The target is a DUF2591 domain-containing protein from Pseudomonas, possibly just one domain of it, and the binder is a 94-residue minibinder.

Target sequence: MSDRELLALAAKALDDPKLFANTTGGPWQYWIGFCEEMQCDVTRLWNPLEDDGDALRLANSVRLTIYHADLAVVVKHKQYSWEWLGEMVPEDGGDRNAAARRAIVRAAAEIGKSMQEKH

Starting design: DDDIKELRRMLRRAARLAARLQKVVERKAGGKELSVRDQRTLQYIRNSMASIAVKIDEAKDEKDPKDKKKLIKQVKKEIRKLIRFIERLIRENS

Folding the sequences together gives this model.
Amino acid sequence: MSDRELLALAAKALDDPKLFANTTGGPWQYWIGFCEEMQCDVTRLWNPLEDDGDALRLANSVRLTIYHADLAVVVKHKQYSWEWLGEMVPEDGGDRNAAARRAIVRAAAEIGKSMQEKH
Amino acid sequence: DDDIKELRRMLRRAARLAARLQKVVERKAGGKELSVRDQRTLQYIRNSMASIAVKIDEAKDEKDPKDKKKLIKQVKKEIRKLIRFIERLIRENS
Repeated sequence: MSDRELLALAAKALDDPKLFANTTGGPWQYWIGFCEEMQCDVTRLWNPLEDDGDALRLANSVRLTIYHADLAVVVKHKQYSWEWLGEMVPEDGGDRNAAARRAIVRAAAEIGKSMQEKH
Repeated sequence: DDDIKELRRMLRRAARLAARLQKVVERKAGGKELSVRDQRTLQYIRNSMASIAVKIDEAKDEKDPKDKKKLIKQVKKEIRKLIRFIERLIRENS
């Protein structure tokens, strides 16, 4: 599953009307408001795979349990009876924040996928 | 603990094999979207490694020496089974 597919499903789980992507395949964006001076909408990029704040807000919104194992970041959700979902932390002592972001997005994507199938 | 260090090495080997499998499967797909079966298989492997990582931490923290040894033995068996499964899939997709 591509990163764009993961983000689309995670966005579905978040279910926020201010969160959108342009139909031409552009990036996901969060609507901030309308600027009267510029006569345009003000937006910011949304990418929980790359931004810690976006990842944390996503995890909080869908109420994920996050567990930091020595070798992995793993996530769970009370309502969904999965086994642990997770990402291994790279051997080179790589970015545990990146592993956490990806684990969060994969879990949110599973929730979003479940929502599509129930609809 | 030497046993815990061994479990960590075994899981890291499984993770390297899983990364290799993903590349092999992606190469065979030739830039196209992976099949639903391949996506589910890769997901299963990721979830299995995550579950094992939690169990290694549980074994590390177990205070009763008998229970600790039993848990270590169980985790070794799970990792070996996972490694054999991944190795078989790599062969099948090569």

Two binder helices lie against target strands and loops. From helix 1, L11 and A15 meet target M88, while R8 and R16 form salt bridges with target D70 and E91. From helix 2, M49 touches target M88, A50 covers target G86, V54 rests against target Y67, V74 and W84, and D57 hydrogen-bonds to target Y67 and the backbone of target D70. All structures and binding effects here are computed, and however plausible, none has been measured.

## Variant 1: R12M

R12, on helix 1, leans against target E91. With methionine here, predicted binding is essentially unchanged. M12 reaches target L71 and P90, but binder L11 loses target L71 and the R16 salt bridge disappears, so gains and losses may cancel.

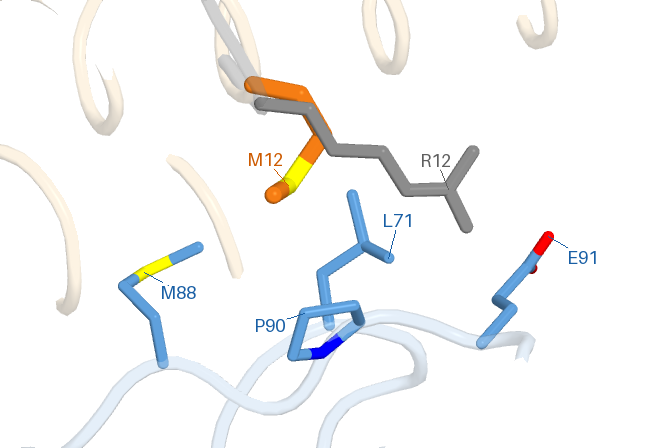
R12M near target L71, M88, P90 and E91, with the old side chain gray, the new one orange and target residues blue. Dashes in these pictures mark polar contacts in a single prediction; the text goes by what most predictions agree on, which may be fewer bonds.

## Variant 2: A50S

A50, on helix 2, sits over target G86. The serine variant performs about as well as the baseline in silico. S50 only grazes target V74, G86 and E87, and its hydroxyl finds no hydrogen-bond partner on the target.

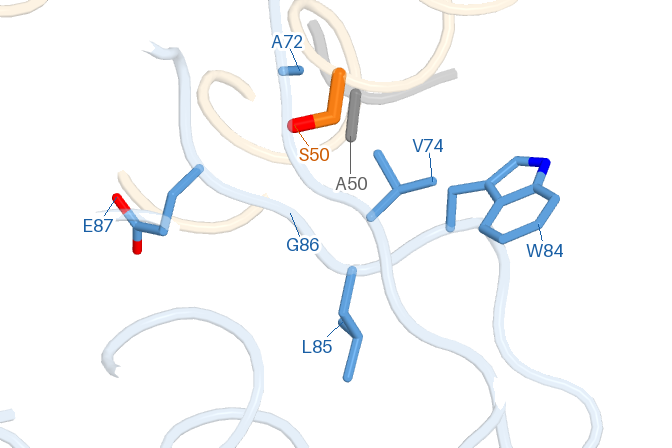
A50S beside target V74, G86 and E87.

## Variant 3: A50V

The same alanine over target G86 becomes valine. This variant is expected to be a stronger binder and becomes the baseline. V50 contacts target A72, W84, G86 and E87, and binder A53 now meets target L71. Glycine has no side chain, so valine probably fills room that alanine leaves empty. The gain comes even though binder V54 loses target V74 and binder D57 loses its hydrogen bond to target Y67.

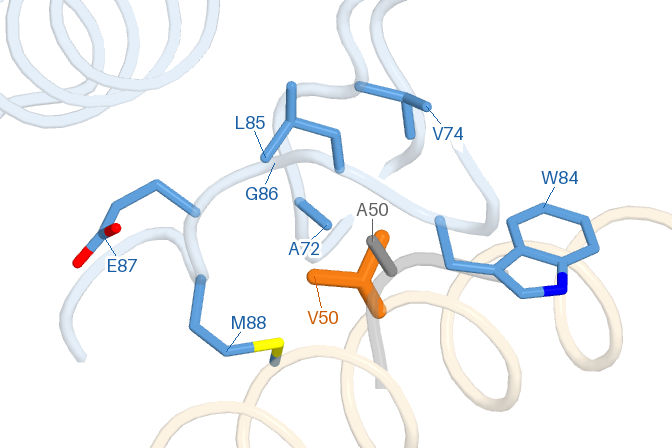
A50V among target A72, W84, G86 and E87.

## Variant 4: I45S

I45, on helix 2, makes no consistent contact with the target. The calculation is indifferent to serine here. S45 also stays clear of the target, which likely explains why.

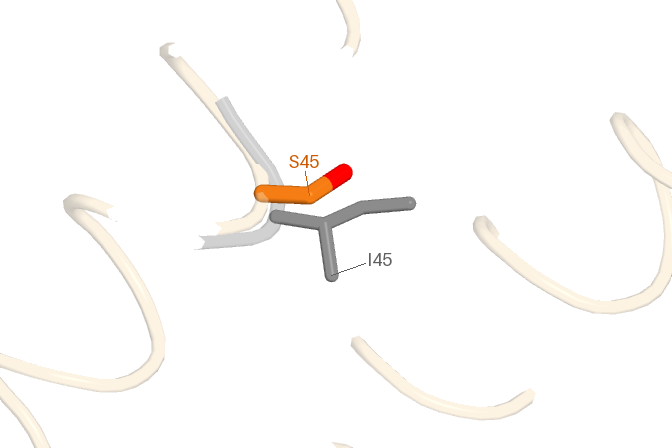
I45S, with no target residue near enough to draw.

## Variant 5: V25L

V25, on helix 1, lies outside the interface. Leucine leaves predicted binding about where it was, and the longer side chain does not engage the target either.

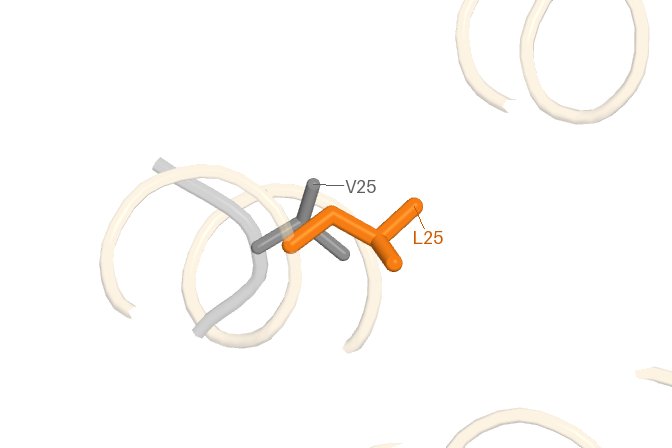
V25L, with no target residue within drawing range.

## Variant 6: R46Y

R46, on helix 2, rests against target R106 despite their shared positive charge. Tyrosine is strongly disfavored by the calculation. Y46 touches target E87 and M88, hydrogen-bonding to the former and to the backbone of the latter. However, binder V50 loses target A72 while gaining M88, and binder R16 no longer rests on target E91. The rigid ring may earn its contacts by displacing its neighbors.

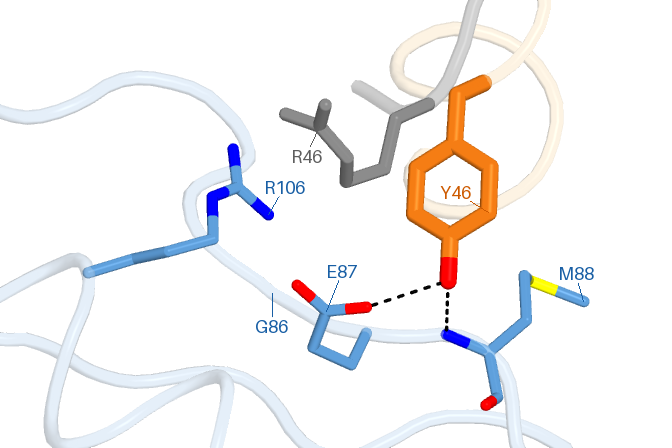
R46Y near target E87, M88 and R106.

## Variant 7: D57L

D57, on helix 2, touches target A69 and hydrogen-bonds to the backbone of target D70, close to that residue's own negative charge. With leucine, predicted binding is much weaker. L57 merely brushes target Y67 and A69. Its side chain cannot hydrogen-bond, suggesting that the backbone bond is worth more than relief from charge repulsion.

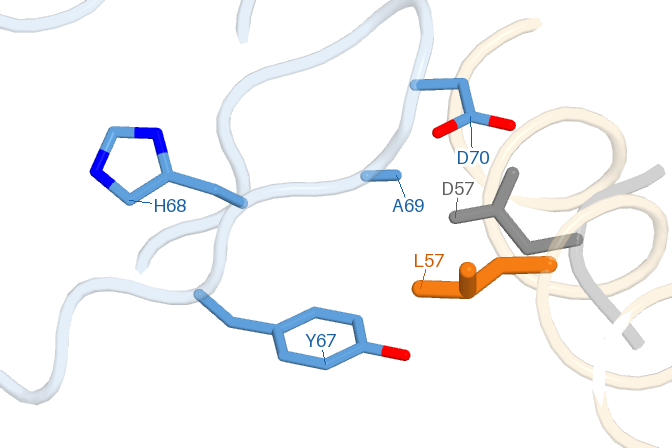
D57L beside target Y67, A69 and D70.

## Variant 8: A53F

A53, on helix 2, lies against target L71. The phenylalanine variant is a far poorer predicted binder. Its placement on the target is too uncertain to read contacts from, but a large ring plausibly has no room where the helix approaches this closely.

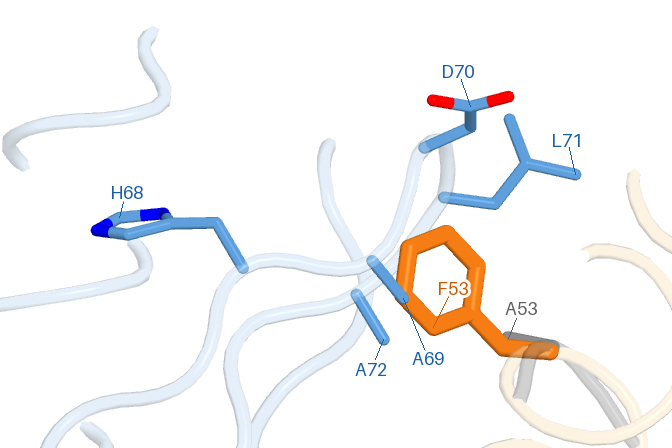
A53F laid onto the baseline's pose, near target A69, D70, L71 and A72.

## Variant 9: V54A

V54, on helix 2, contacts target W84 in the baseline. Trimmed to alanine, the design underperforms in silico. A54 still touches W84, and binder D57 regains its bond to target Y67, but a lone methyl probably covers the tryptophan less well.

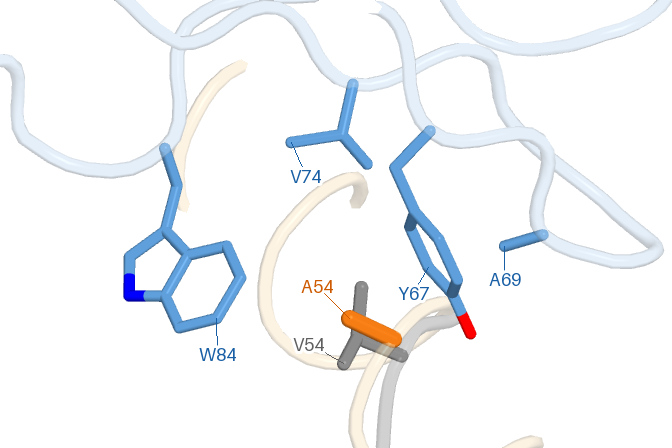
V54A near target Y67, V74 and W84.

## Variant 10: R46M

Methionine replaces the arginine lying against target R106. Predicted binding holds roughly level. M46 settles against target E87 and M88, while helix 1 trades some contact with target E91 for P90 and a salt bridge from binder R12 to target D92. A flexible, uncharged chain seems to fit, though removing the repulsion brings no net gain.

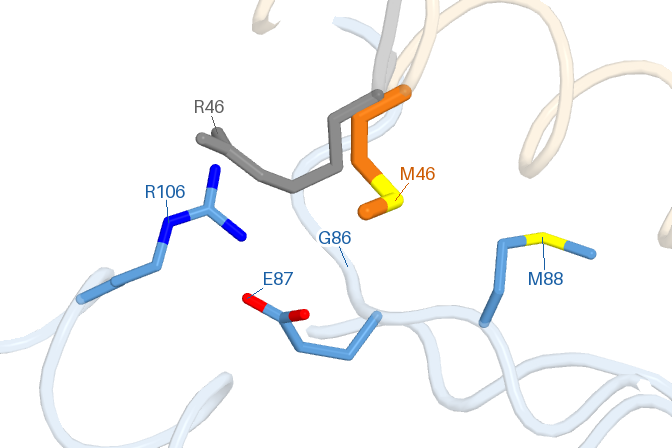
R46M near target E87, M88 and R106.

## Variant 11: E33A

E33, in a binder loop, sits near the similarly charged target E5. Alanine is neither favored nor disfavored by the calculation. A33 falls out of contact, and binder L11 and R16 slip from target L71 and E91. This charge pairing probably costs little.

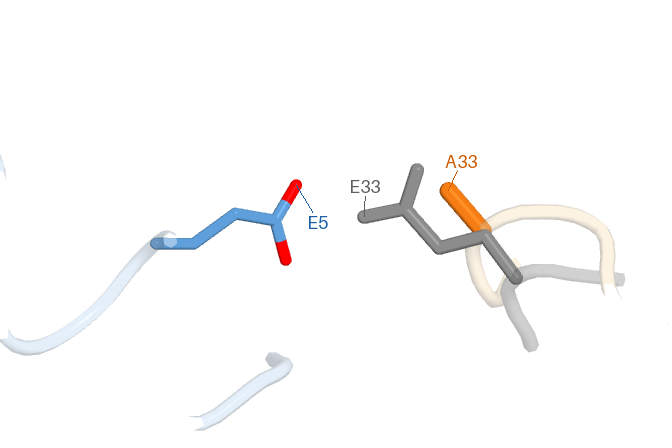
E33A with target E5.

## Variant 12: D57R

The aspartate that touches target A69 and bonds to the target D70 backbone becomes arginine. This variant is expected to be a much weaker binder, and no reliable bound arrangement emerges. Although arginine complements the charge of D70, it cannot replace aspartate as a hydrogen-bond acceptor, which may be what leucine lacks too.

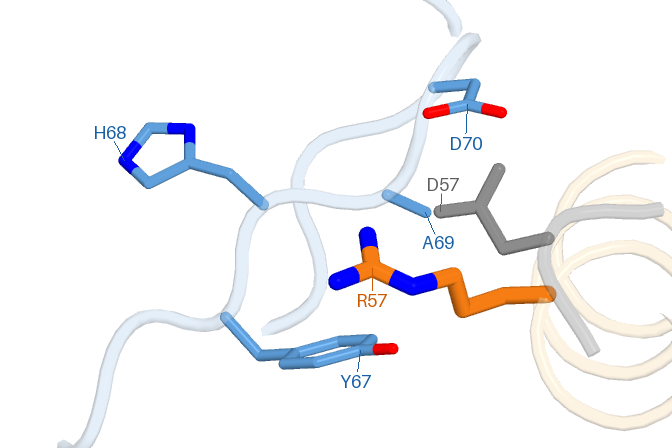
D57R near target Y67, A69 and D70.

## Variant 13: V50H

V50 nestles among target A72, W84, G86 and E87. Histidine here underperforms by a wide margin in silico. H50 hydrogen-bonds to the target W84 backbone and reaches target M88 but loses A72, while binder R46 leaves target R106 and binder R16 no longer rests on target E91. The polar ring is probably too large for a space that suits valine.

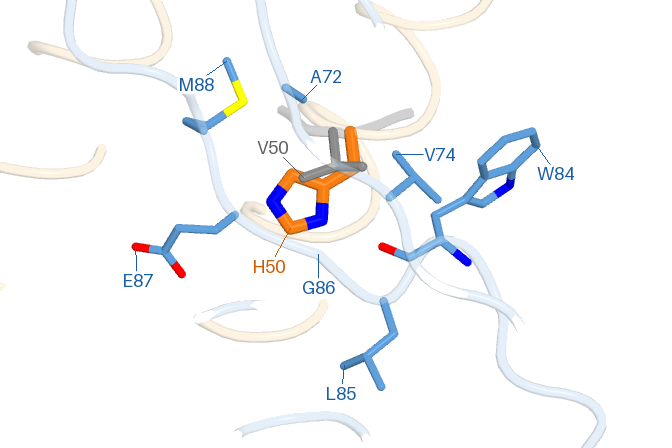
V50H among target A72, W84, G86 and M88.

## Variant 14: R46W

Tryptophan takes the place of the arginine beside target R106. The result is a poorer predicted binder. W46 touches only target M88, and as with tyrosine, binder V50 loses target A72 and binder R16 no longer rests on target E91. The repeated pattern suggests that aromatic bulk here disturbs the fit.

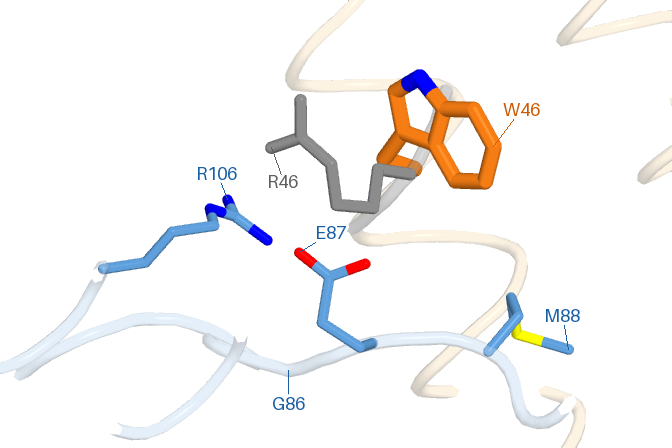
R46W near target E87, M88 and R106.

## Variant 15: R46D

This substitution reverses the charge that faces target R106. Predicted binding is weaker. D46 forms neither a salt bridge nor any other dependable target contact. Aspartate is probably too short to reach, and nearby target E87 may repel it.

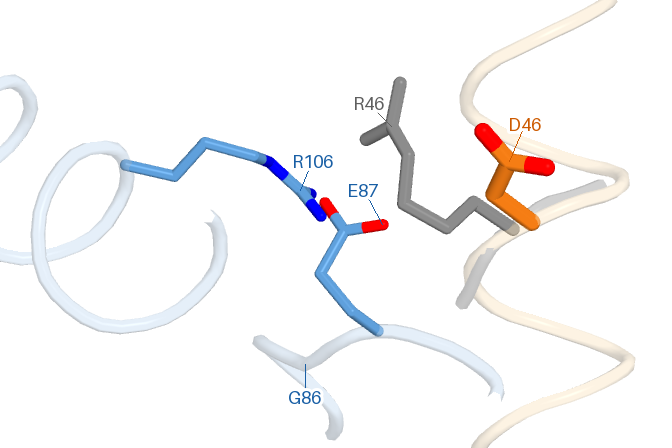
R46D with target G86, E87 and R106.

## Variant 16: V54L

The valine against target W84 grows to leucine, a change the calculation disfavors. L54 reaches target Y67 and V74 as well as W84, and binder D57 bonds to Y67 again, so the contacts do not explain the decline. Since alanine also falls short, valine's size and shape may matter.

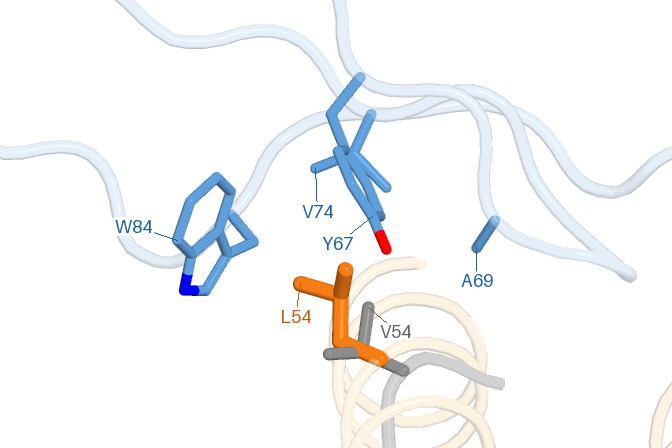
V54L beside target Y67, V74 and W84.

## Variant 17: R46L

Leucine replaces the arginine resting on target R106. The variant is a comparable predicted binder to the baseline. L46 touches target E87, and binder Q43 picks up a hydrogen bond to R106. Like methionine, leucine seems to offer reach without a bulky ring.

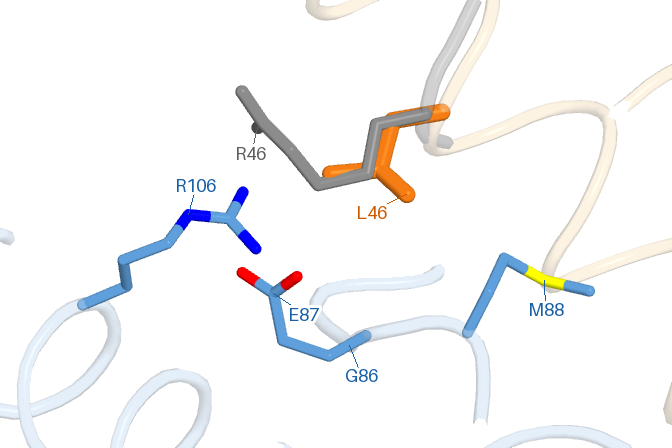
R46L near target E87, M88 and R106.

## Variant 18: R12Y

R12, against target E91, becomes tyrosine. This variant outperforms the baseline in silico and replaces it. Y12 spreads across target L71, M88, P90 and E91 and hydrogen-bonds to the target V89 backbone, while binder E33 now touches target E5. Binder L11 loses L71, and binder R16 stops resting on E91 but keeps its salt bridge. Broad nonpolar contact plus a backbone bond probably gives tyrosine the advantage methionine lacks.

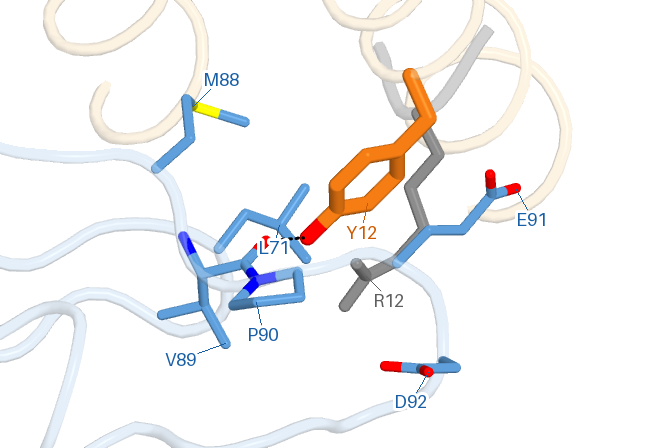
R12Y among target L71, M88, V89, P90 and E91.

## The resulting design

The best design carries A50V and R12Y. Its predicted binding is much stronger than that of the starting design, and its interface is modelled with confidence.

Final sequence: DDDIKELRRMLYRAARLAARLQKVVERKAGGKELSVRDQRTLQYIRNSMVSIAVKIDEAKDEKDPKDKKKLIKQVKKEIRKLIRFIERLIRENS

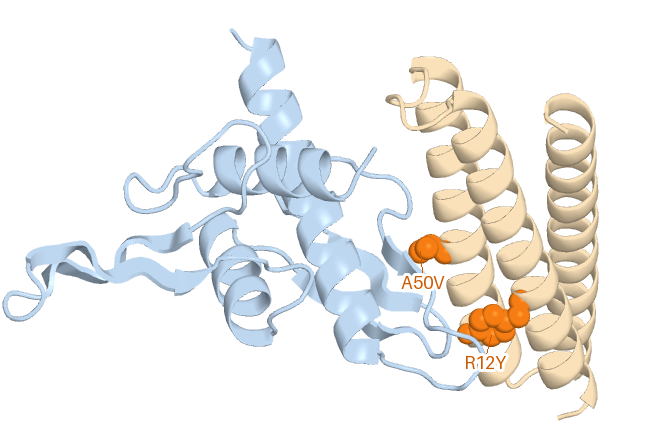
The final complex, with the target pale blue, the binder pale orange and side chains that differ from the start as orange spheres.

## What this target wants

On helix 1, the predictions favor tyrosine at position 12, covering target L71, M88 and P90 and bonding to the target V89 backbone. On helix 2, they favor a compact nonpolar side chain at 50 over target G86, alanine at 53 against target L71, valine at 54 against target W84, and aspartate at 57 bonding to the target D70 backbone. Position 46 tolerates arginine, methionine or leucine, and in the final model R46 forms a salt bridge with target E87. Binder L11 and M49 against target M88, and salt bridges from binder R16 and K60 to target E91 and D70, also support the modelled interface, though none is tested by substitution.

The predictions argue against rings at binder positions 46, 50 and 53, aspartate at 46, shrinking or enlarging V54, and leucine or arginine at 57. The substitutions tried at 25, 33 and 45 make little difference. Removing a like-charge pairing or adding contacts is not enough by itself: the calculation favors side chains that fit the available space and preserve the hydrogen bond to the target D70 backbone.